# Redesigning a helical minibinder against ureidoglycolate hydrolase

The target was ureidoglycolate hydrolase from Eubacteriales, possibly one domain of it: MSDGRKYGKFTDLFLEIQPEKTEPNEWQAQPYGYFKGEEDIPNSGYRMGFQVIKAPVVYEKEPHFHREEQYYIFLDHKLPDTFGFDAEIEFFMGEDPDDMEKIVITKPTVIRVPANMWHGPVNFKRVGRPVFLEDPLFAGRAGSIKRRFDADGKAYYIFDGGEN

We began with this 80-residue minibinder: DIDEAILEIINRLLRGRDGDDEDKKMAKEIFKDVKTDEDLLIKFAEEGDFSDDDLEEILDDKELRKLLIQEFRKFMKKSE

The two are predicted to dock like this:
């Protein structure tokens, strides 16, 4: 007999992405989605946001890194041209948060961010057409390492266990 | 918490690089005999006061070892 669940005996391997909202804003199309890795499907090896950026914004303002690798995928899914792109994005990355490279993106692009590499901000400088952003992090749970400065101006690292 | 323990050691390296004279003296003394990447990992295990389970996890984590080595090399360059 069927167990009556929507995807049968494999239901625990499926996630129907639930729409999420925050306060309305000028840059994020809402609702948006997240796959939260192990929180959504046990033993998952990654987590990823499904976001659409519809106006200029400085996304992920603080430089950070993960102990895991992450990808950034920038696409424009507007038919009929599935590879069209009408945006300018400045992506910062490097081995030293005080000496990062600025990379300008004007075409559909995948970026591999190796483990332990600093990255951010992601500056959506111009958005002529909305950009579909997917940012898989190959970790089961959220978290990043960020730099802080104490009262004497000396750097230290913290673990920020919040969402990306 | 293994993440916090790891960051405490990395932050000790950062203070040895960017701290006051006493911070720098302490870090130089702690790491004075470290000459190779393997020496660093041994010193890290000694200074970290990790449980056996935590230490095994750390030593099996290639990316964590790379992070520790990377931060140590930055410390050594600044200390020259």
């Amino acid at each position: 007999m069927s167990d009556g669940r929507k995807y049968g005996k494999f239901t625990d391997l499926f996630l129907e992405i639930q729409p999420e909202k925050t306060e309305p804003n000028e840059w994020q199309a809402q609702p948006y989605g997240y796959f939260k890795g192990e929180e959504d499907i046990p033993n998952s090896g990654y987590r990823m946001g499904f976001q659409v950026i519809k106006a200029p914004v400085v996304y992920e303002k603080e430089p950070h890194f993960h102990r895991e690798e992450q990808y950034y995928i920038f696409l424009d899914h507007k038919l009929p041209d599935t590879f069209g792109f009408d945006a300018e994005i400045e992506f910062f990355m490097g081995e030293d948060p005080d000496d990062m490279e600025k990379i300008v993106i004007t075409k559909p692009t995948v970026i591999r961010v190796p483990a332990n590499m600093w990255h951010g901000p992601v500056n959506f400088k111009r958005v002529g057409r909305p950009v579909f952003l997917e940012d898989p992090l190959f970790a089961g749970r959220a978290g990043s390492i960020k730099r802080r400065f104490d009262a004497d101006g000396k750097a230290y690292y913290i673990f920020d266990g919040g969402e990306n | 918490d293994i993440d916090e323990a790891i960051l405490e050691i990395i932050n000790r390296l950062l203070r040895g690089r960017d701290g006051d004279d006493e911070d720098k003296k302490m870090a130089k003394e702690i790491f004075k005999d470290v000459k190779t990447d393997e020496d660093l990992l041994i010193k890290f295990a000694e200074e970290g006061d990790f449980s056996d389970d935590d230490l095994e996890e750390i030593l099996d984590d290639k990316e964590l070892r790379k992070l520790l080595i990377q931060e140590f090399r930055k410390f050594m360059k600044k200390s020259e």

At the site, the binder's helix 1 lay against target strands bearing Ile145, Tyr156, Tyr157, Ile158 and Phe159, with binder Asn11 hydrogen-bonded to the Tyr157 backbone. Helix 5 reached target Tyr157 and loop residue Phe65, while binder Asp3 paired with target Arg67.

All structures and binding effects here were computed, so experiments might tell a different story.

## Round 1: Leu7Val, Glu63Ser and Leu67Met

The Leu7Val, Glu63Ser and Leu67Met changes were predicted to help binding greatly, and this design became the current lead. Ser63 hydrogen-bonded to target Asn116, which glutamate had only grazed, and binder Asp61 and Leu64 also engaged it. Val7 kept leucine's strand contacts, and Met67 stayed against target Phe65. A better fit around Asn116 may have mattered, though no change was tested alone.

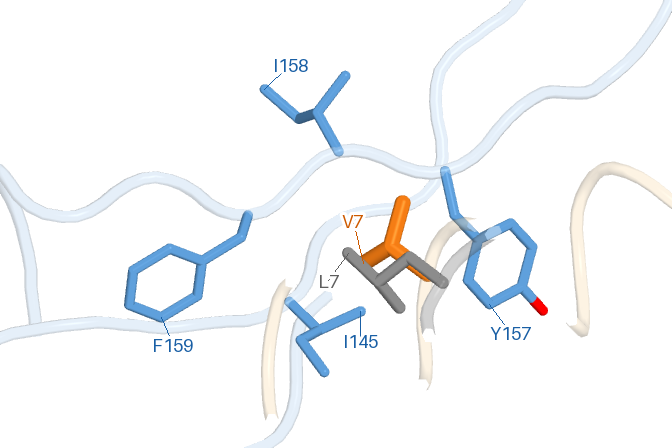
Leu7Val, with the old side chain gray, the new one orange, and target Ile145, Tyr157, Ile158 and Phe159 blue. Only one of the repeated predictions is pictured each time, with dashes for its possible hydrogen bonds; only those that persist from model to model count as bonds in the text.

## Round 2: Leu14Met

Following Leu14Met, the binder was expected to bind less tightly than the current lead, which we kept. On helix 1, leucine had rested against target Ala155 and Tyr157. Methionine reached only Tyr157, perhaps because its flexible chain settled less well on the strand.

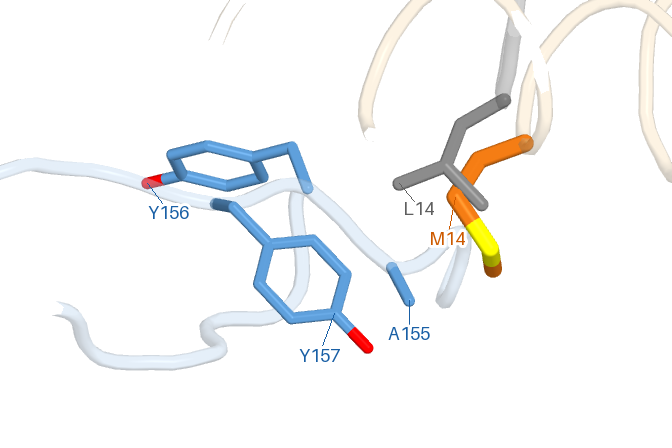
Leu14Met beside target Ala155, Tyr156 and Tyr157.

## Round 3: Glu71Met

A helix 5 change, Glu71Met, strengthened predicted binding and was carried forward. Glutamate had only brushed target Tyr157, whereas methionine nestled against Pro97, Trp118 and Tyr157. Binder Met67 also reached Trp118. These rings probably suited a nonpolar chain better than a carboxylate, which is costly to remove from water.

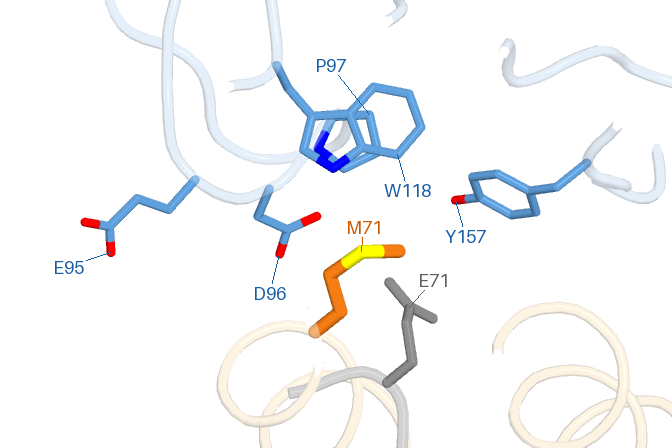
Glu71Met among target Pro97, Trp118 and Tyr157.

## Round 4: Ile6Tyr and Gln70Glu

Our calculations indicated that Ile6Tyr with Gln70Glu disfavored complex formation, so both were dropped. Tyr6 still touched target Arg67 but lost Ile145. Glu70 replaced a hydrogen bond to target Glu95 with two negative charges close together. Lost packing, repulsion or both could have been responsible.

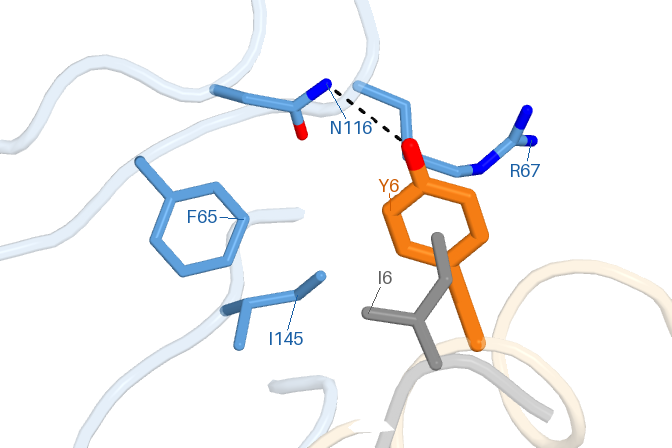
Ile6Tyr near target Phe65, Arg67, Asn116 and Ile145.

## Round 5: Val7Ile and Leu64Met

The Val7Ile and Leu64Met changes hurt modelled binding, and the current lead stood. Position 7 still met target Ile145, Ile158 and Phe159, and position 64 still met target Phe65 and Asn116. The contacts did not explain the loss.

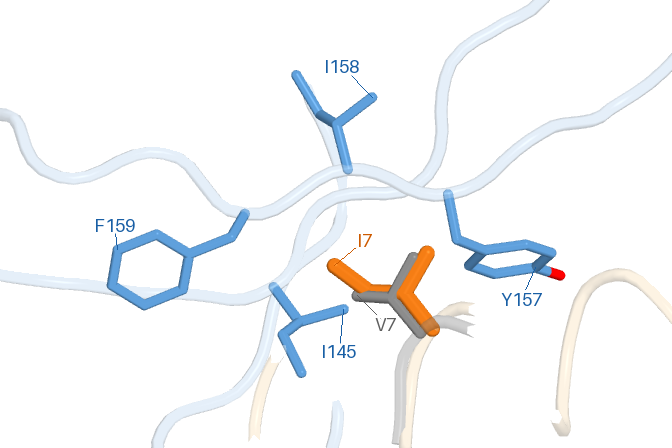
Val7Ile with target Ile145, Tyr157, Ile158 and Phe159.

## Round 6: Asn11Phe

Following Asn11Phe, the binder was predicted to hold the target less tightly, so asparagine stayed. It had both leaned on target Tyr157 and hydrogen-bonded to its backbone. Phenylalanine, whose ring cannot make that bond, found no lasting contact, suggesting that this strand needed a polar partner.

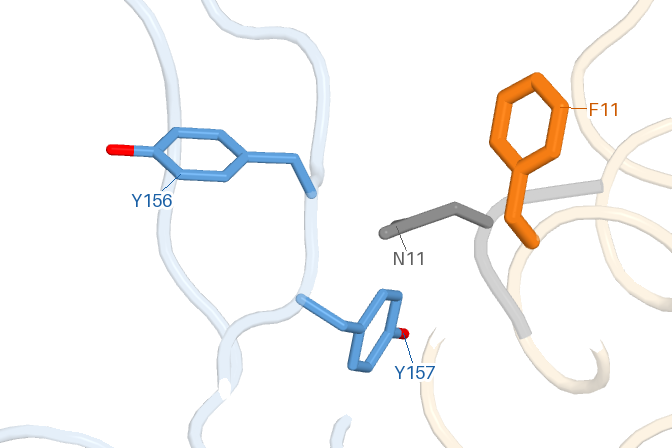
Asn11Phe beside target Tyr156 and Tyr157.

## Round 7: Ile10Leu and Asp18Ser

Two helix 1 changes, Ile10Leu and Asp18Ser, strengthened computed binding and entered the current lead. Leu10 kept target Tyr157 and added Phe65. Where aspartate had skimmed target Lys154, Ser18 lay against Lys154 and Ala155 and hydrogen-bonded to the latter's backbone. Salt bridges also appeared from binder Arg17 and Asp23 to target Asp96 and Lys154, respectively, so several gains may have contributed.

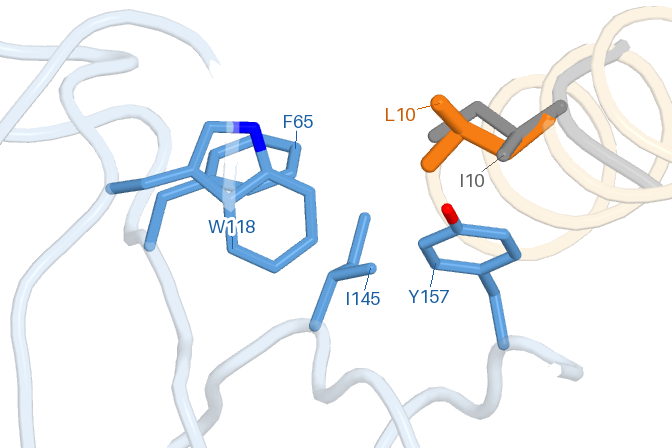
Ile10Leu among target Phe65, Trp118, Ile145 and Tyr157.

## Round 8: Val7Arg, Leu14Gln, Asp20Gln and Asp61Glu

By our calculations, Val7Arg, Leu14Gln, Asp20Gln and Asp61Glu together disfavored the complex, and none was kept. Arg7 brought charge to a hydrophobic patch and lost target Ile145 and Phe159, while Gln20 gave up a salt bridge to target Lys154. Gln14 gained a hydrogen bond to target Tyr157 and Glu61 a salt bridge to target Arg67, apparently without compensating.

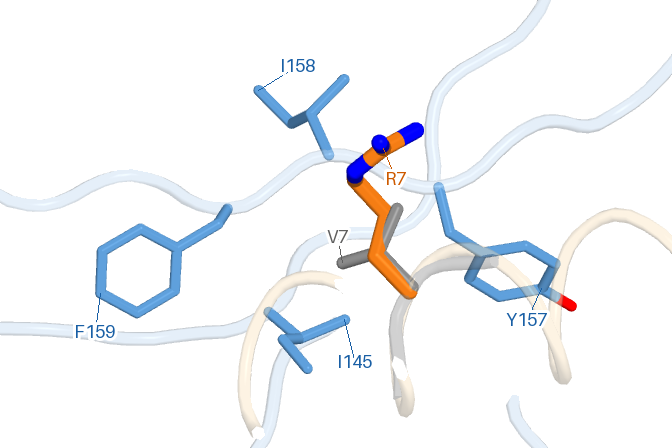
Val7Arg with target Ile145, Tyr157, Ile158 and Phe159.

## Round 9: Leu14Ala, Leu41Ile, Gly48Leu and Gln70Arg

The Leu14Ala, Leu41Ile, Gly48Leu and Gln70Arg changes were predicted to help binding, and all were adopted. Arg70 turned a hydrogen bond with target Glu95 into a salt bridge, a plausible but unisolated source of the gain. Ala14 still touched target Tyr157 despite its smaller size. Positions 41 and 48, on helix 3, made no persistent target contact before or after.

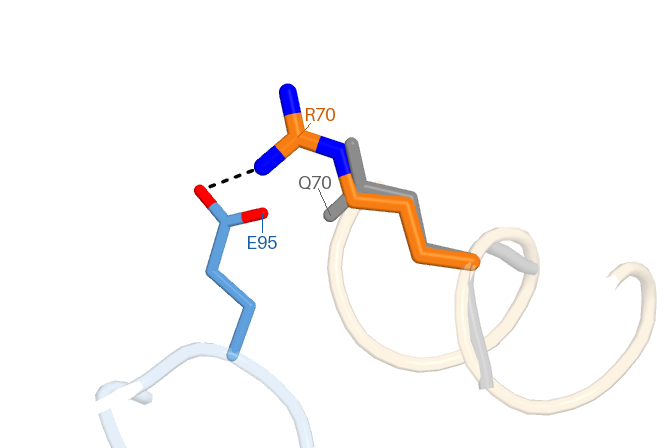
Gln70Arg beside target Glu95.

## Round 10: Arg17Lys and Asp61Asn

Following Arg17Lys and Asp61Asn, the binder was expected to bind about as tightly as the current lead, which remained. Lys17 kept a salt bridge to target Asp98 but lost Asp96. Asn61 kept the hydrogen bond to target Asn116 but lost the bridge to target Arg67. Binder Asp3 picked up that arginine, possibly softening the loss.

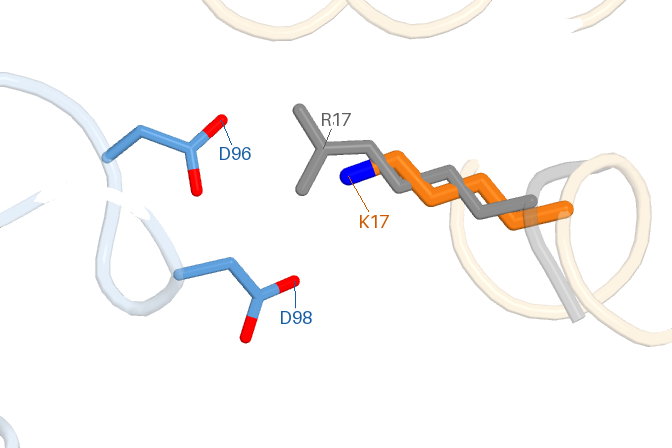
Arg17Lys near target Asp96 and Asp98.

## Round 11: Asp3Glu and Ser63Asn

Two enlargements, Asp3Glu and Ser63Asn, weakened predicted binding and were discarded. Glu3 stayed on target Phe159 and added a salt bridge to Arg141, but Asn63 lost serine's hydrogen bond to target Asn116. Since glutamate had also missed that bond, position 63 seemed to suit a short side chain.

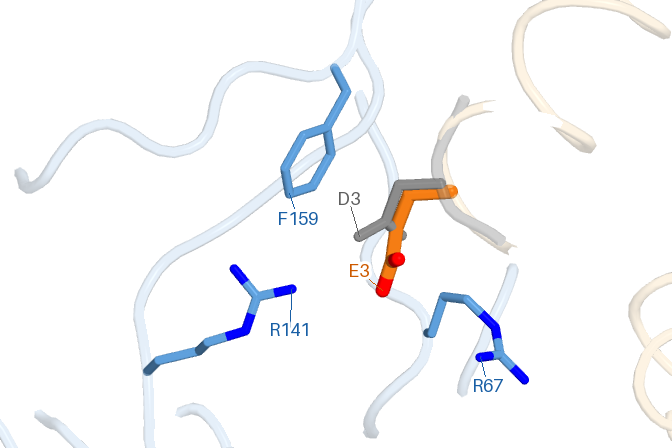
Asp3Glu with target Arg67, Arg141 and Phe159.

## Round 12: Asp49Asn and Glu56Gln

Our calculations indicated that Asp49Asn with Glu56Gln was roughly neutral toward complex formation, so the current lead held. These positions, in a loop and helix 4, had no stable target partner as acids or as amides.

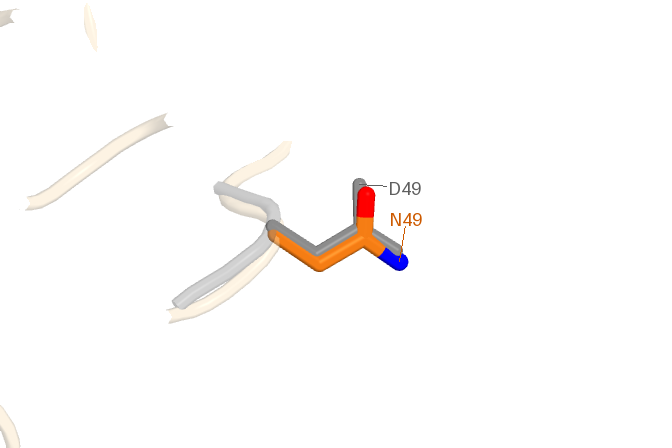
Asp49Asn, with no target residue close enough to draw.

## Round 13: Asp3Ile, Val7Arg and Ala14Ser

The Asp3Ile, Val7Arg and Ala14Ser changes hurt computed binding and were left behind. Ile3 retained target Phe159, and Ser14 shifted from target Tyr157 to Ala155. Arg7 hydrogen-bonded to the target's Tyr157 backbone but again lost Ile145 and Phe159. That repetition cast suspicion on arginine, though it never appeared alone.

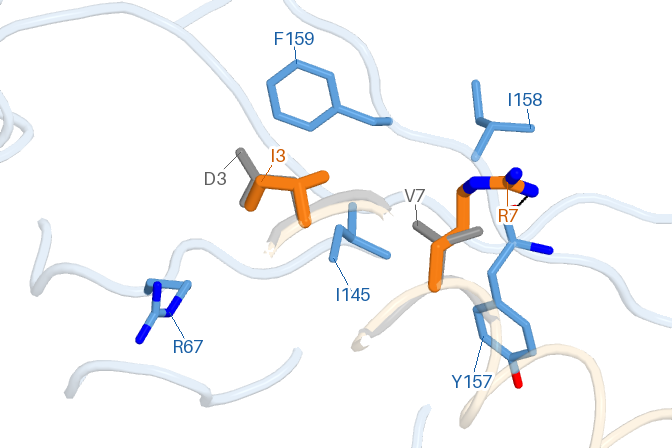
Val7Arg and Asp3Ile near target Arg67, Ile145, Tyr157, Ile158 and Phe159.

## Round 14: Asp33Gly

Following Asp33Gly, predicted binding was about as tight as before, and we kept aspartate. Neither residue engaged the target steadily from this helix 2 position.

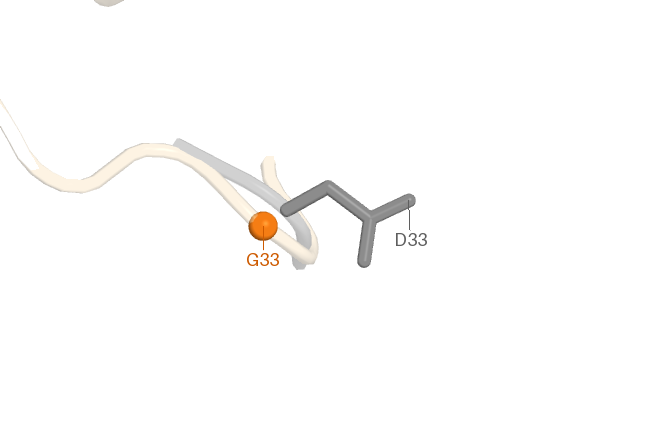
Asp33Gly, with no target residue near enough to show.

## Round 15: Asn11Ala, Asp61Glu, Leu64Gln and Lys74Leu

Four interface changes, Asn11Ala, Asp61Glu, Leu64Gln and Lys74Leu, greatly weakened predicted binding and were rejected. The variant could not be placed reliably, leaving its contacts unknown. In the current lead, Asn11 had bonded to target Tyr157, Asp61 to target Arg67 and Asn116, and Lys74 to target Asp96 and Asp99, while Leu64 touched Asn116. Disturbing several anchors together was probably too costly.

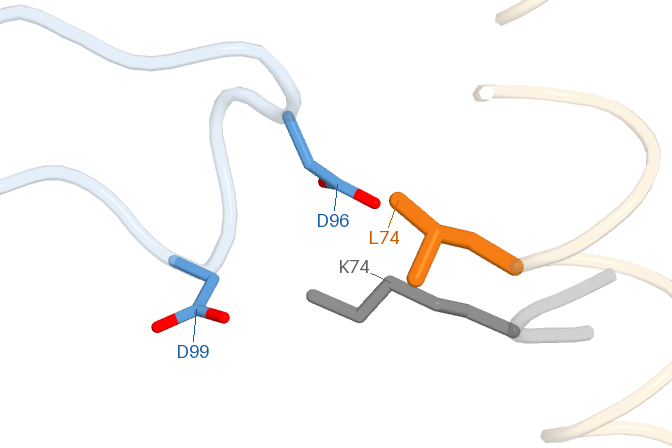
Lys74Leu near target Asp96 and Asp99, with the variant overlaid on the earlier design's pose.

## Round 16: Arg17Lys and Glu29Arg

Our calculations indicated that Arg17Lys with Glu29Arg favored complex formation, and both joined the current lead. Lys17 again kept target Asp98 and lost Asp96, while position 29, on helix 2, had no regular target contact either way. Binder Ser18 regained target Lys154, but Leu10 lost target Phe65 and Trp118. These contacts offered no clear reason for the improvement.

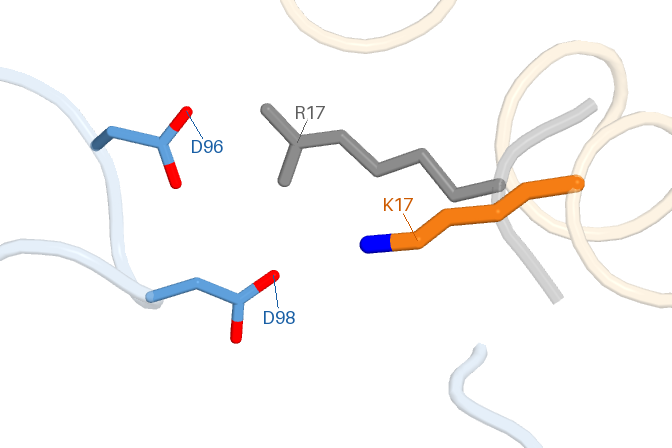
Arg17Lys beside target Asp96 and Asp98.

## Round 17: Leu10Met and Asn11His

The Leu10Met and Asn11His changes were predicted to hurt binding severely, and neither was retained. Met10 added target Phe65 and Trp118 to its Tyr157 contact, but His11 lost the backbone hydrogen bond and scarcely reached target Tyr156 and Tyr157. Given the Asn11Phe result, that missing bond was the likelier cause.

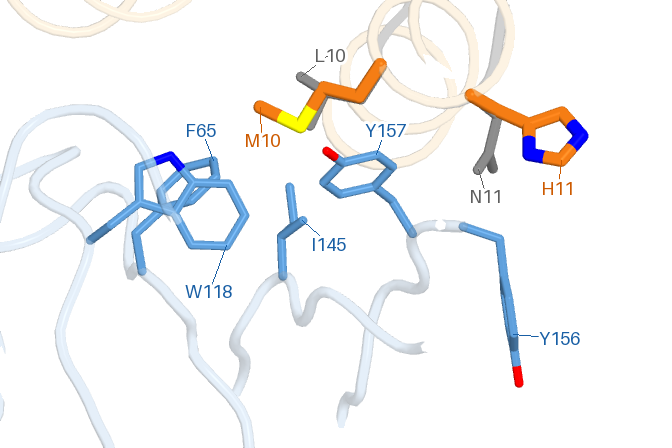
Leu10Met and Asn11His among target Phe65, Trp118, Ile145, Tyr156 and Tyr157.

## What the predictions favored

The best design came from round 16, with predicted binding far better than at the start: DIDEAIVEILNRLARGKSGDDEDKKMAKRIFKDVKTDEDLIIKFAEELDFSDDDLEEILDDKSLRKMLIRMFRKFMKKSE

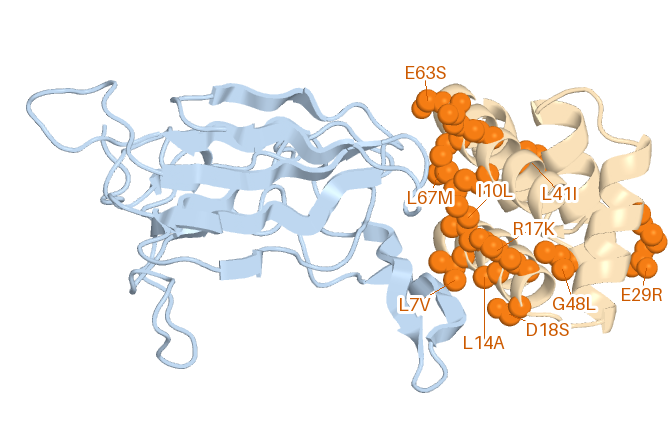
The final complex, with the target pale blue, the binder pale orange, and side chains differing from the start as orange spheres.

On helix 1, the predictions favored Asn11 bonded to the target's Tyr157 backbone; every design replacing it fared worse. Around it they favored nonpolar side chains, with Ile6 on target Ile145, compact Val7 on target Ile145, Ile158 and Phe159, and Leu10 and Ala14 on target Tyr157.

On helix 5, they favored Met71 against target Pro97 and Trp118, the only gain traced to a single change, alongside hydrophobic Leu64 and Met67 on target Phe65. Short polar Ser63 and nearby Asp61 served target Asn116. Positive charges at binder positions 17, 70 and 74 matched the target's acidic loop from Glu95 to Asp99.

The predictions argued against methionine at binder position 14 and, with less certainty because the changes came in groups, against arginine at 7, tyrosine at 6, a larger residue at 63, and an acid at 70 facing target Glu95.